# A nanobody against a Micromonosporaceae response regulator

A glutamate near the end of one target helix offers a binder two surfaces: a charged tip that can pair with lysine or arginine, and a short hydrocarbon stem against which other side chains can rest. It belongs to a response regulator transcription factor from Micromonosporaceae, and the binder is a 125-residue nanobody. Every structure and binding effect described here is a computational prediction, not a measurement.

Target sequence: MLTALQHEIVRMLARGASDRHIAHRLGLGLRTVQRHVSTIMQLLRVQSRFEAGVAVTRAGLLEELDAGARRSTDPTPDRPGGSGATT

Starting nanobody: QVQLVETGGGLVQTGGSLRLSCKASGRDVIIYVIGWFRQAPGKERDFVAKINFLRETTTYADSVKGRFTISRDNASNMVYLLMNNLKPEDTAVYYCAARSLSADDLGGPGRYDYWGQGTQVTVSS

Co-folded model of the target and the binder:
């Protein structure tokens, strides 16, 4: 289960905070923060903190703009890939 | 894997109140949205409310604005739906649902990855 503390870590990571800053701000040990960040990066399958921040920020913003998921079982078309062909 | 369990349903008179609870458990998953949905017999499942933990925002269906409140208790990590001024049309099975951050899909619109089994809310006239 993802706790309120873990959400705060994820939000700070997405804003570019260092592990030391996160640890100081939240009253956590540095190694505890490093483990959380490592777990987050593994779950997201990203190779850098920059990629992690982009992924988290994008997911949060796209969901917030969603008008509510009344029919969440229906497939939604992915965004058009690549060079912009639309049908 | 995530499991969601709803509690707090029951029978209540028109104008009454109930508070539903959603407990999420599991690991190796980042849950960033919890939502409440409801389904009356023979009808589609309808959105009720959601809380986005990354943006720290809440959203409500028009039919429940001003009457229902979604919240999270940080100490217990329980998510609640406080339902005030209940009406017979609020009668339904209520489900909590969760969206996760996933390497395979970072949140296509309208997708909830995990669903509870539901709790019945009955509002009598």

Numbering is sequential along each chain and follows no antibody scheme. The glutamate is target E63, approached by binder Y32, V33, K50, N52 and R99. The binder's CDR1 and CDR2 loops also meet target H7 and R11, while CDR3 reaches target L44, R45 and A55. Each variant makes one or more swaps in the current lead, the best design up to that point.

## CDR3 and the surface around target L44 and A55

Carrying I31M+S102L+D104R, the nanobody is probably a much weaker binder than the current lead. In the starting design, binder I31 in CDR1 hydrogen-bonds through its backbone to target H7. In CDR3, S102 grazes target L43 and D104 has no lasting partner. The variant cannot be placed reliably on the target, so no single swap can be blamed.

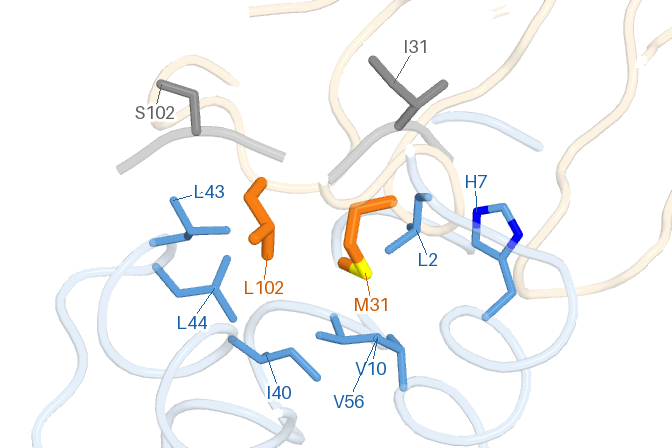
I31M and S102L laid onto the earlier pose near target H7, L43 and L44, with old side chains gray, new ones orange and target residues blue. Only one of the repeated predictions is pictured each time, with dashes for its possible hydrogen bonds; some don't hold up in repeat predictions, and the text doesn't count them.

The D105I variant is predicted to enhance affinity, and it becomes the current lead. Binder D105 has no steady contact, whereas isoleucine settles against target A55. A nonpolar side chain plausibly suits this methyl group better than a carboxylate that prefers water. The pose shifts, bringing binder L54 to target A59 and costing binder R99 its salt bridge with target D66.

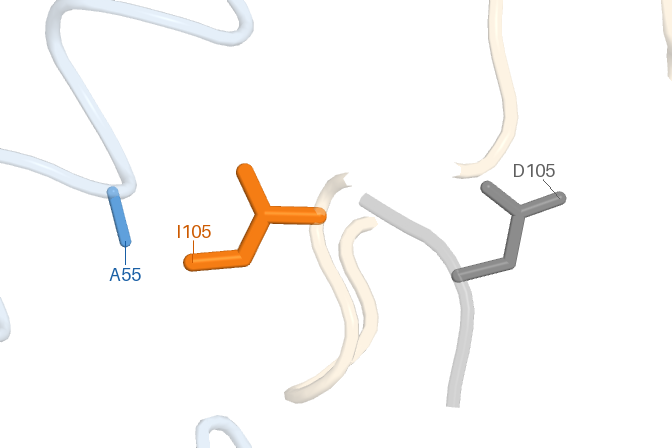
D105I beside target A55, with the old binder laid onto the new pose.

With L101F+I105E+R111S, binding is expected to decrease, and the lead stands. Phenylalanine at binder 101 touches target L44 and A59 just as leucine does, and position 111 stays peripheral. Glutamate at 105 gives up target A55 and only brushes target R45. Losing that nonpolar contact is a likely cost, though not an isolated one: binder R55 also loses its salt bridge to target E64.

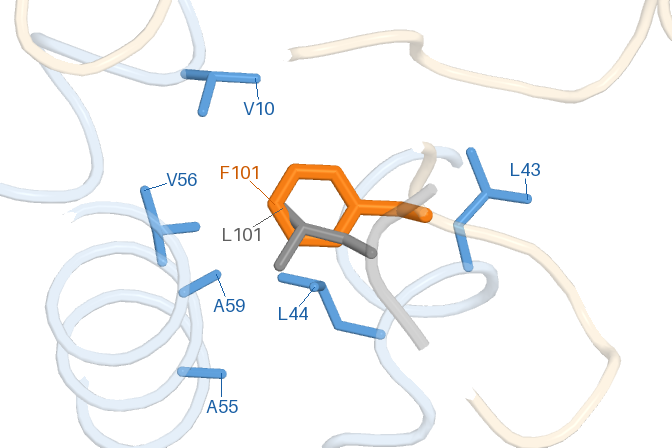
L101F among target L44, A55, V56 and A59.

A nanobody bearing L101R+G110A probably binds far more weakly than the current lead, and it is set aside. Binder L101 lies against target L44 and A59, and the backbone of G110 hydrogen-bonds to target D66. No dependable pose emerges for the variant. Arginine may put charge into a greasy patch, or alanine may restrict a backbone that needs glycine's freedom.

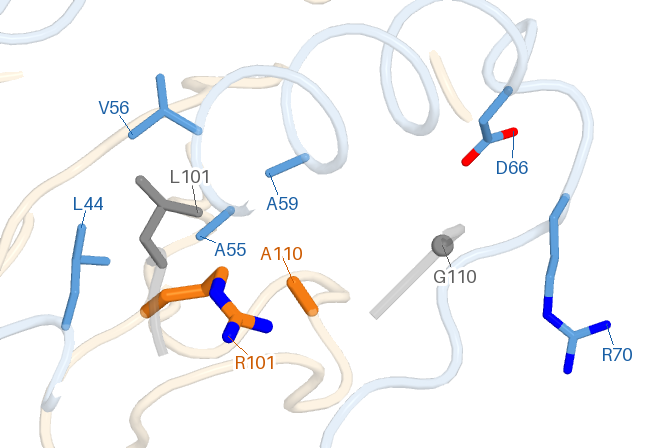
L101R and G110A laid onto the earlier pose near target L44, A59 and D66.

Prediction classes S102L+A103S as affinity-enhancing, and both swaps are carried forward. Binder S102 has no steady partner, but leucine reaches target L44 and R45. Position 103 lets go of R45 on becoming serine, while binder I105 gains L44. A larger nonpolar cluster around target L44 is a reasonable explanation. S102L also appeared in the first variant, so a setback for a group of swaps need not condemn each member.

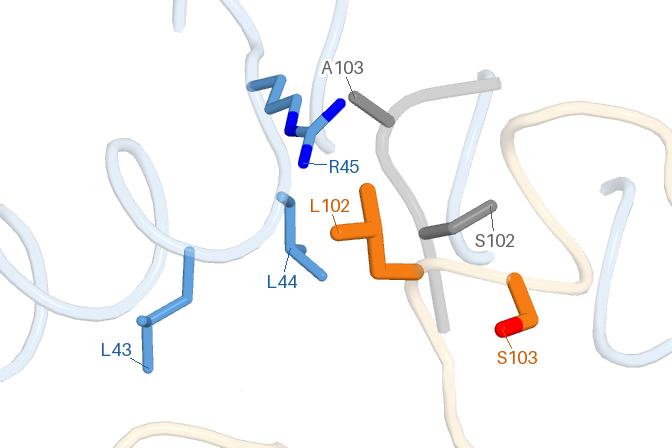
S102L and A103S beside target L43, L44 and R45.

Once Y32W+I105Y+R111Y is introduced, expected binding falls far below that of the current lead, which is retained. Binder Y32 rests on target E63, I105 sits against target L44 and A55, and R111 skims target D74. With large aromatic rings at these positions, the modelled complex becomes uncertain. Crowding is possible, but the contacts cannot say where.

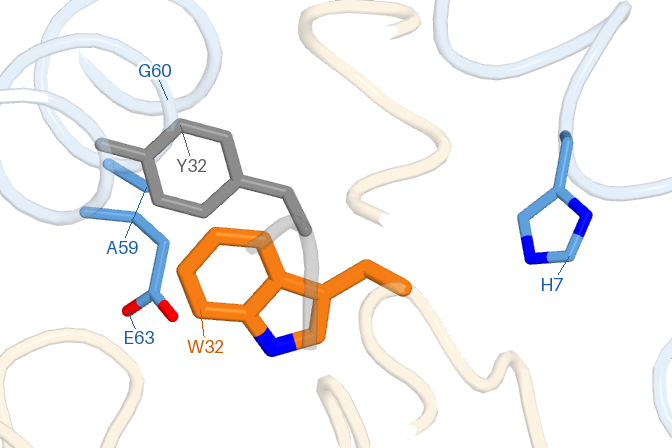
Y32W near target H7, A59, G60 and E63.

## CDR1 and CDR2 along the target's helices

Carrying I34V+R55K, the nanobody is probably a much weaker binder, so neither swap is kept. Binder 34 loses only a glancing touch on target L2. In CDR2, R55 lies along target G60, L61 and E64 and forms a salt bridge with E64. Lysine keeps the bridge but loses L61, and binder K50 disengages from target E63. Arginine's broad, flat tip may support this region in a way that charge alone does not.

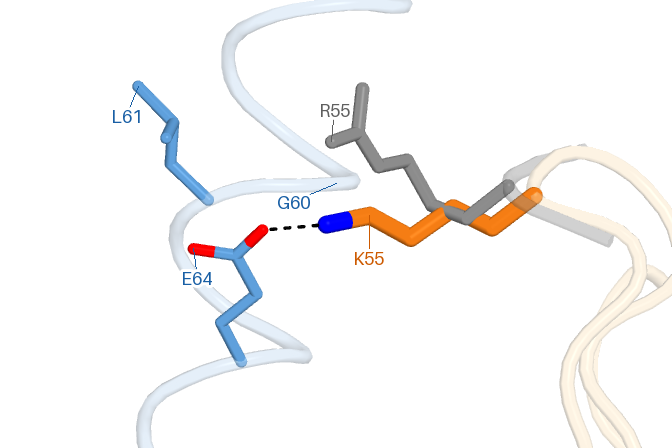
R55K against target G60, L61 and E64.

The single swap I31M is predicted to reduce affinity sharply, and it is dropped. In the current lead, binder I31 touches target L2 and makes its backbone hydrogen bond to target H7. With methionine, no trustworthy pose is found. In this setting, the longer, unbranched side chain may fit poorly among its neighbours.

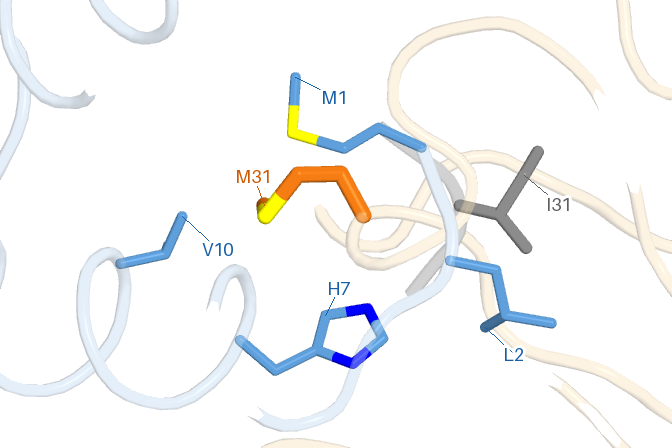
I31M laid onto the earlier pose near target M1, L2, H7 and V10.

For I31M+P109V, binding is expected to drop steeply, leaving the lead unchanged. Binder I31 has the same contacts at stake, and P109 in CDR3 hydrogen-bonds through its backbone to target R70. The variant has no well-defined placement. Since I31M alone has that effect, the result shows only that valine does not rescue it.

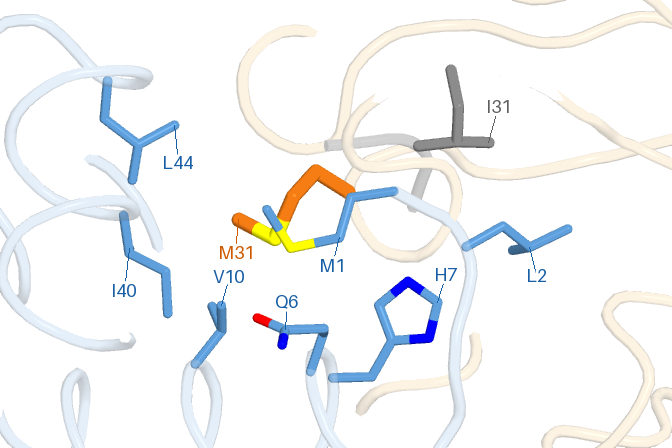
I31M laid onto the earlier pose near target L2, H7, V10 and I40.

With L54E+D104L+I105F, the nanobody probably binds much more weakly than the current lead, which stays. Binder L54 contacts target V10, D104 grazes target A59, and I105 covers target L44 and A55. The model cannot settle on a complex. A carboxylate beside valine and a rigid ring in place of isoleucine are both plausible liabilities.

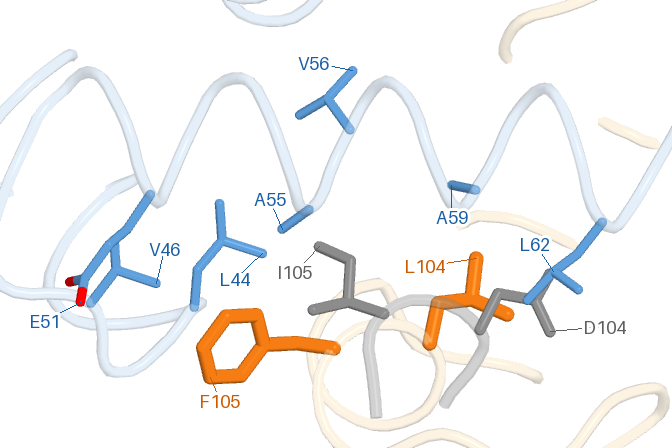
I105F and D104L near target L44, A55, A59 and L62.

## The neighbourhood of target E63

The Y32T+R55K variant is classed as strongly affinity-reducing in prediction and goes no further. Threonine at binder 32 leaves target E63 and merely skims target H7. Lysine at 55 still touches target E64 but loses the salt bridge, along with G60 and L61. The pose shifts, and binder V33 and K50 lose contacts with E63. Both variants containing R55K thus loosen the hold on this helix, although neither tests the swap alone.

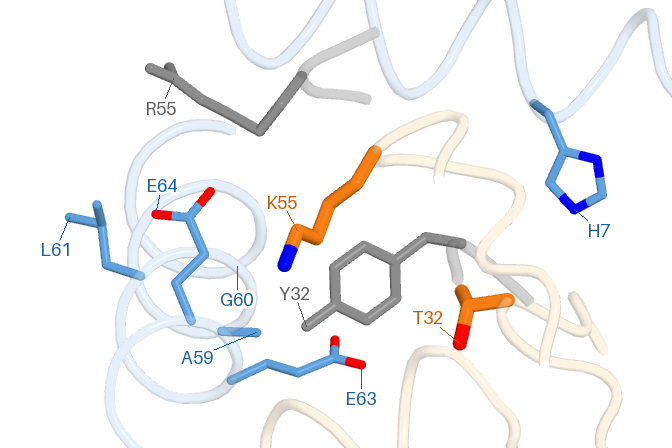
R55K and Y32T near target H7, G60, L61, E63 and E64.

When Y32F+F53L is considered, binding is expected to fall far short of the current lead, which remains in place. Phenylalanine at binder 32 keeps target E63 and adds A59. Leucine at 53 keeps target H7 and the backbone bond to R11 but loses L2. The pose shifts, removing the backbone bond from binder V29 to target M1 and the contact of binder R55 with target L61. These scattered losses do not clearly explain so large a drop.

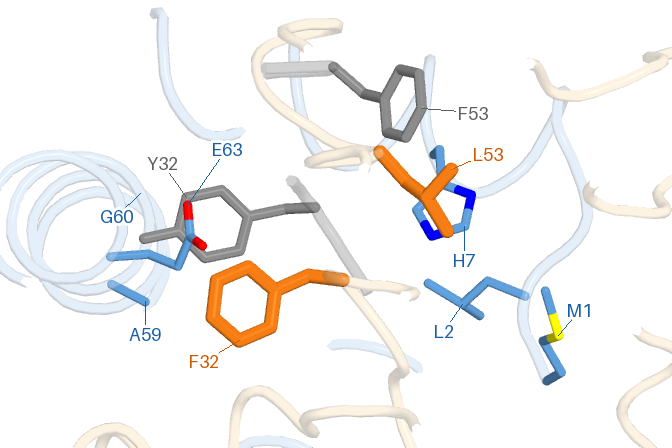
F53L and Y32F near target L2, H7, A59 and E63.

Carrying Y32R+L54E, the nanobody is probably a far weaker binder, and the variant is discarded. Binder Y32 contacts target E63 and L54 contacts target V10, but their replacements yield no credible pose. Arginine might pair with E63 in principle, yet nothing here shows that it does. L54E again accompanies a large loss, consistent with a preference for a nonpolar residue at 54.

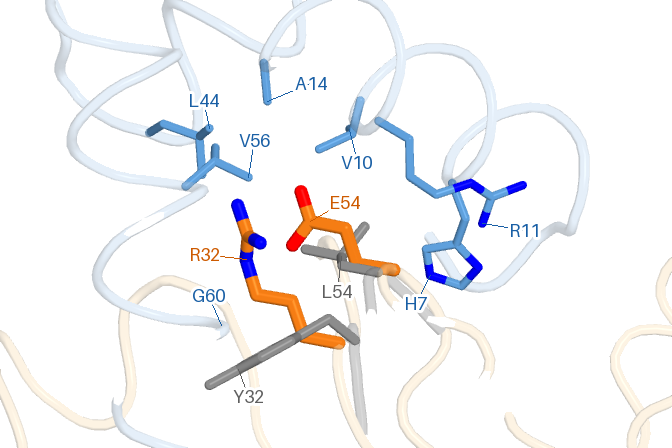
L54E and Y32R laid onto the earlier pose near target H7, V10, R11 and V56.

Prediction marks D28Y+F53N+P109E as severely affinity-reducing, so the lead holds. Binder D28 brushes target L43, F53 lies against target L2 and H7 with a backbone bond to R11, and P109 makes its backbone bond to target R70. The variant's position on the target is unresolved. Trading an aromatic ring for a small amide may remove useful packing, but the swaps cannot be separated.

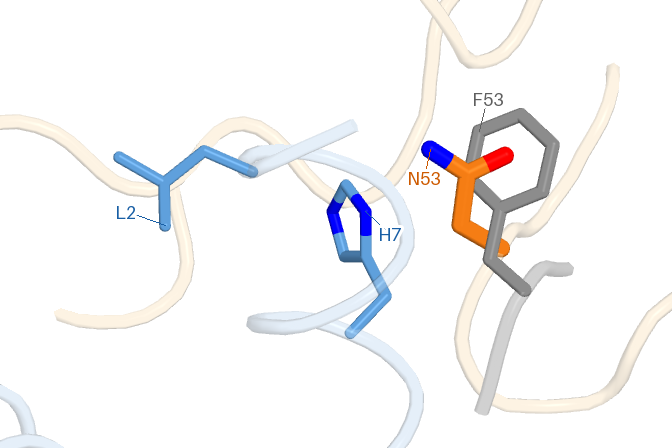
F53N beside target L2 and H7.

With I31M+Y32G+D104R, binding is expected to increase, and the variant becomes the current lead. Binder R104 lies along target A59 and L62 and forms salt bridges with E63 and D66, where aspartate only grazed A59. Glycine at 32 gives up target E63, and M31 keeps the backbone bond to H7 while losing L2. The pose shifts, and binder N52 gains hydrogen bonds to target G60 and E64.

Replacing a negative charge with a positive one beside acidic residues makes chemical sense. Yet I31M and D104R both appeared in the first variant, which fared poorly. Removing the tyrosine ring may make room for arginine or methionine, though the backgrounds also differ elsewhere and the gain belongs to the combination.

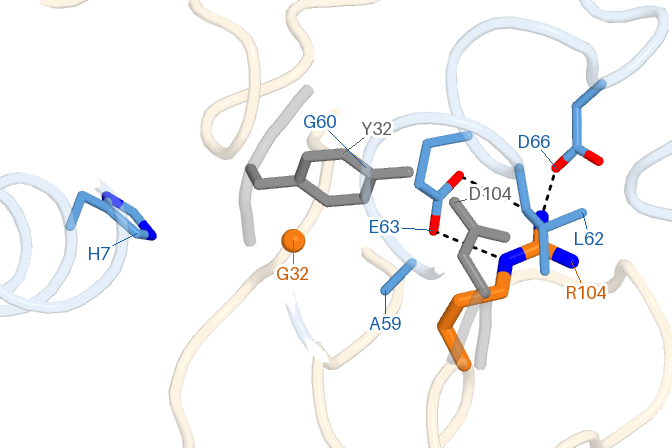
D104R and Y32G near target A59, L62, E63 and D66.

Carrying P109V, the nanobody probably binds about as well as the current lead, which is kept. In this pose, neither proline nor valine at binder 109 holds a steady target contact, so the swap presumably has little to disturb.

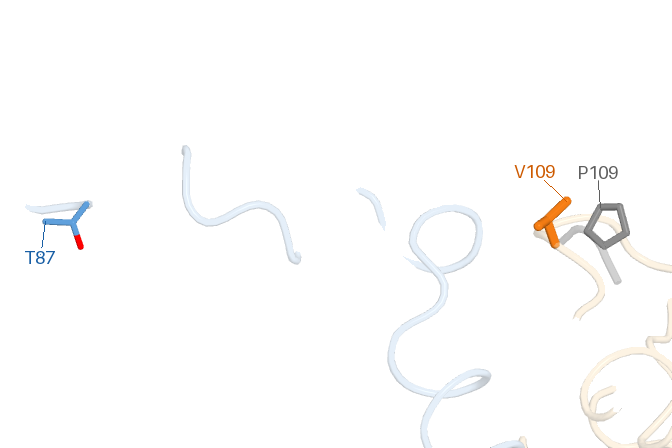
P109V shown with target T87.

## The assembled interface

The best design overall carries I31M+Y32G+S102L+A103S+D104R+D105I. It is predicted to bind far better than the starting nanobody, and its interface is modelled with confidence.

Final nanobody: QVQLVETGGGLVQTGGSLRLSCKASGRDVIMGVIGWFRQAPGKERDFVAKINFLRETTTYADSVKGRFTISRDNASNMVYLLMNNLKPEDTAVYYCAARSLLSRILGGPGRYDYWGQGTQVTVSS

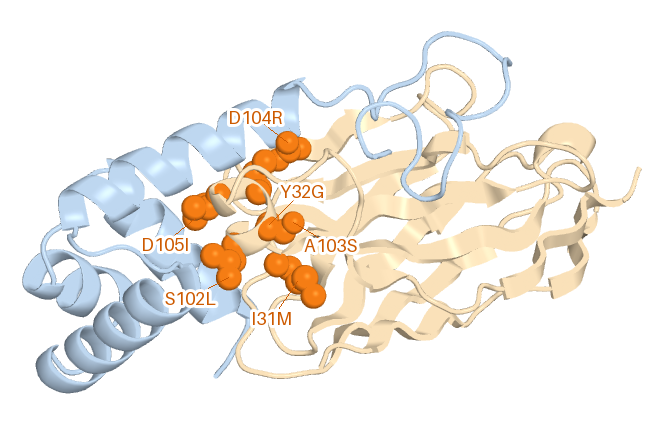
The whole final complex, with the target pale blue, the binder pale orange and side chains that differ from the start as orange spheres.

## What this target wants from a binder

The predictions favor positive charge at the target's acidic patch. Binder R99 and R104 pair with target E63 and D66, and binder R55 pairs with E64 while lying along G60 and L61. Binder K50, N52 and T57 add hydrogen bonds to the same helix.

Beside this patch, they favor aliphatic side chains: binder L101, L102 and I105 around target L44, I105 against A55, and L54 against A59 and G60. At the target's first helix, binder F53 covers H7 and E56 pairs with R11. Binder 109 tolerates proline or valine in the final pose.

The predictions disfavor variants with charge at binder 54, 101 or 105, rings at 105, lysine at 55 or a smaller residue at 53, although most of this evidence comes from combined swaps. They also caution against transplanting swaps singly: M31 and R104 are favored only in a design that also has glycine at 32.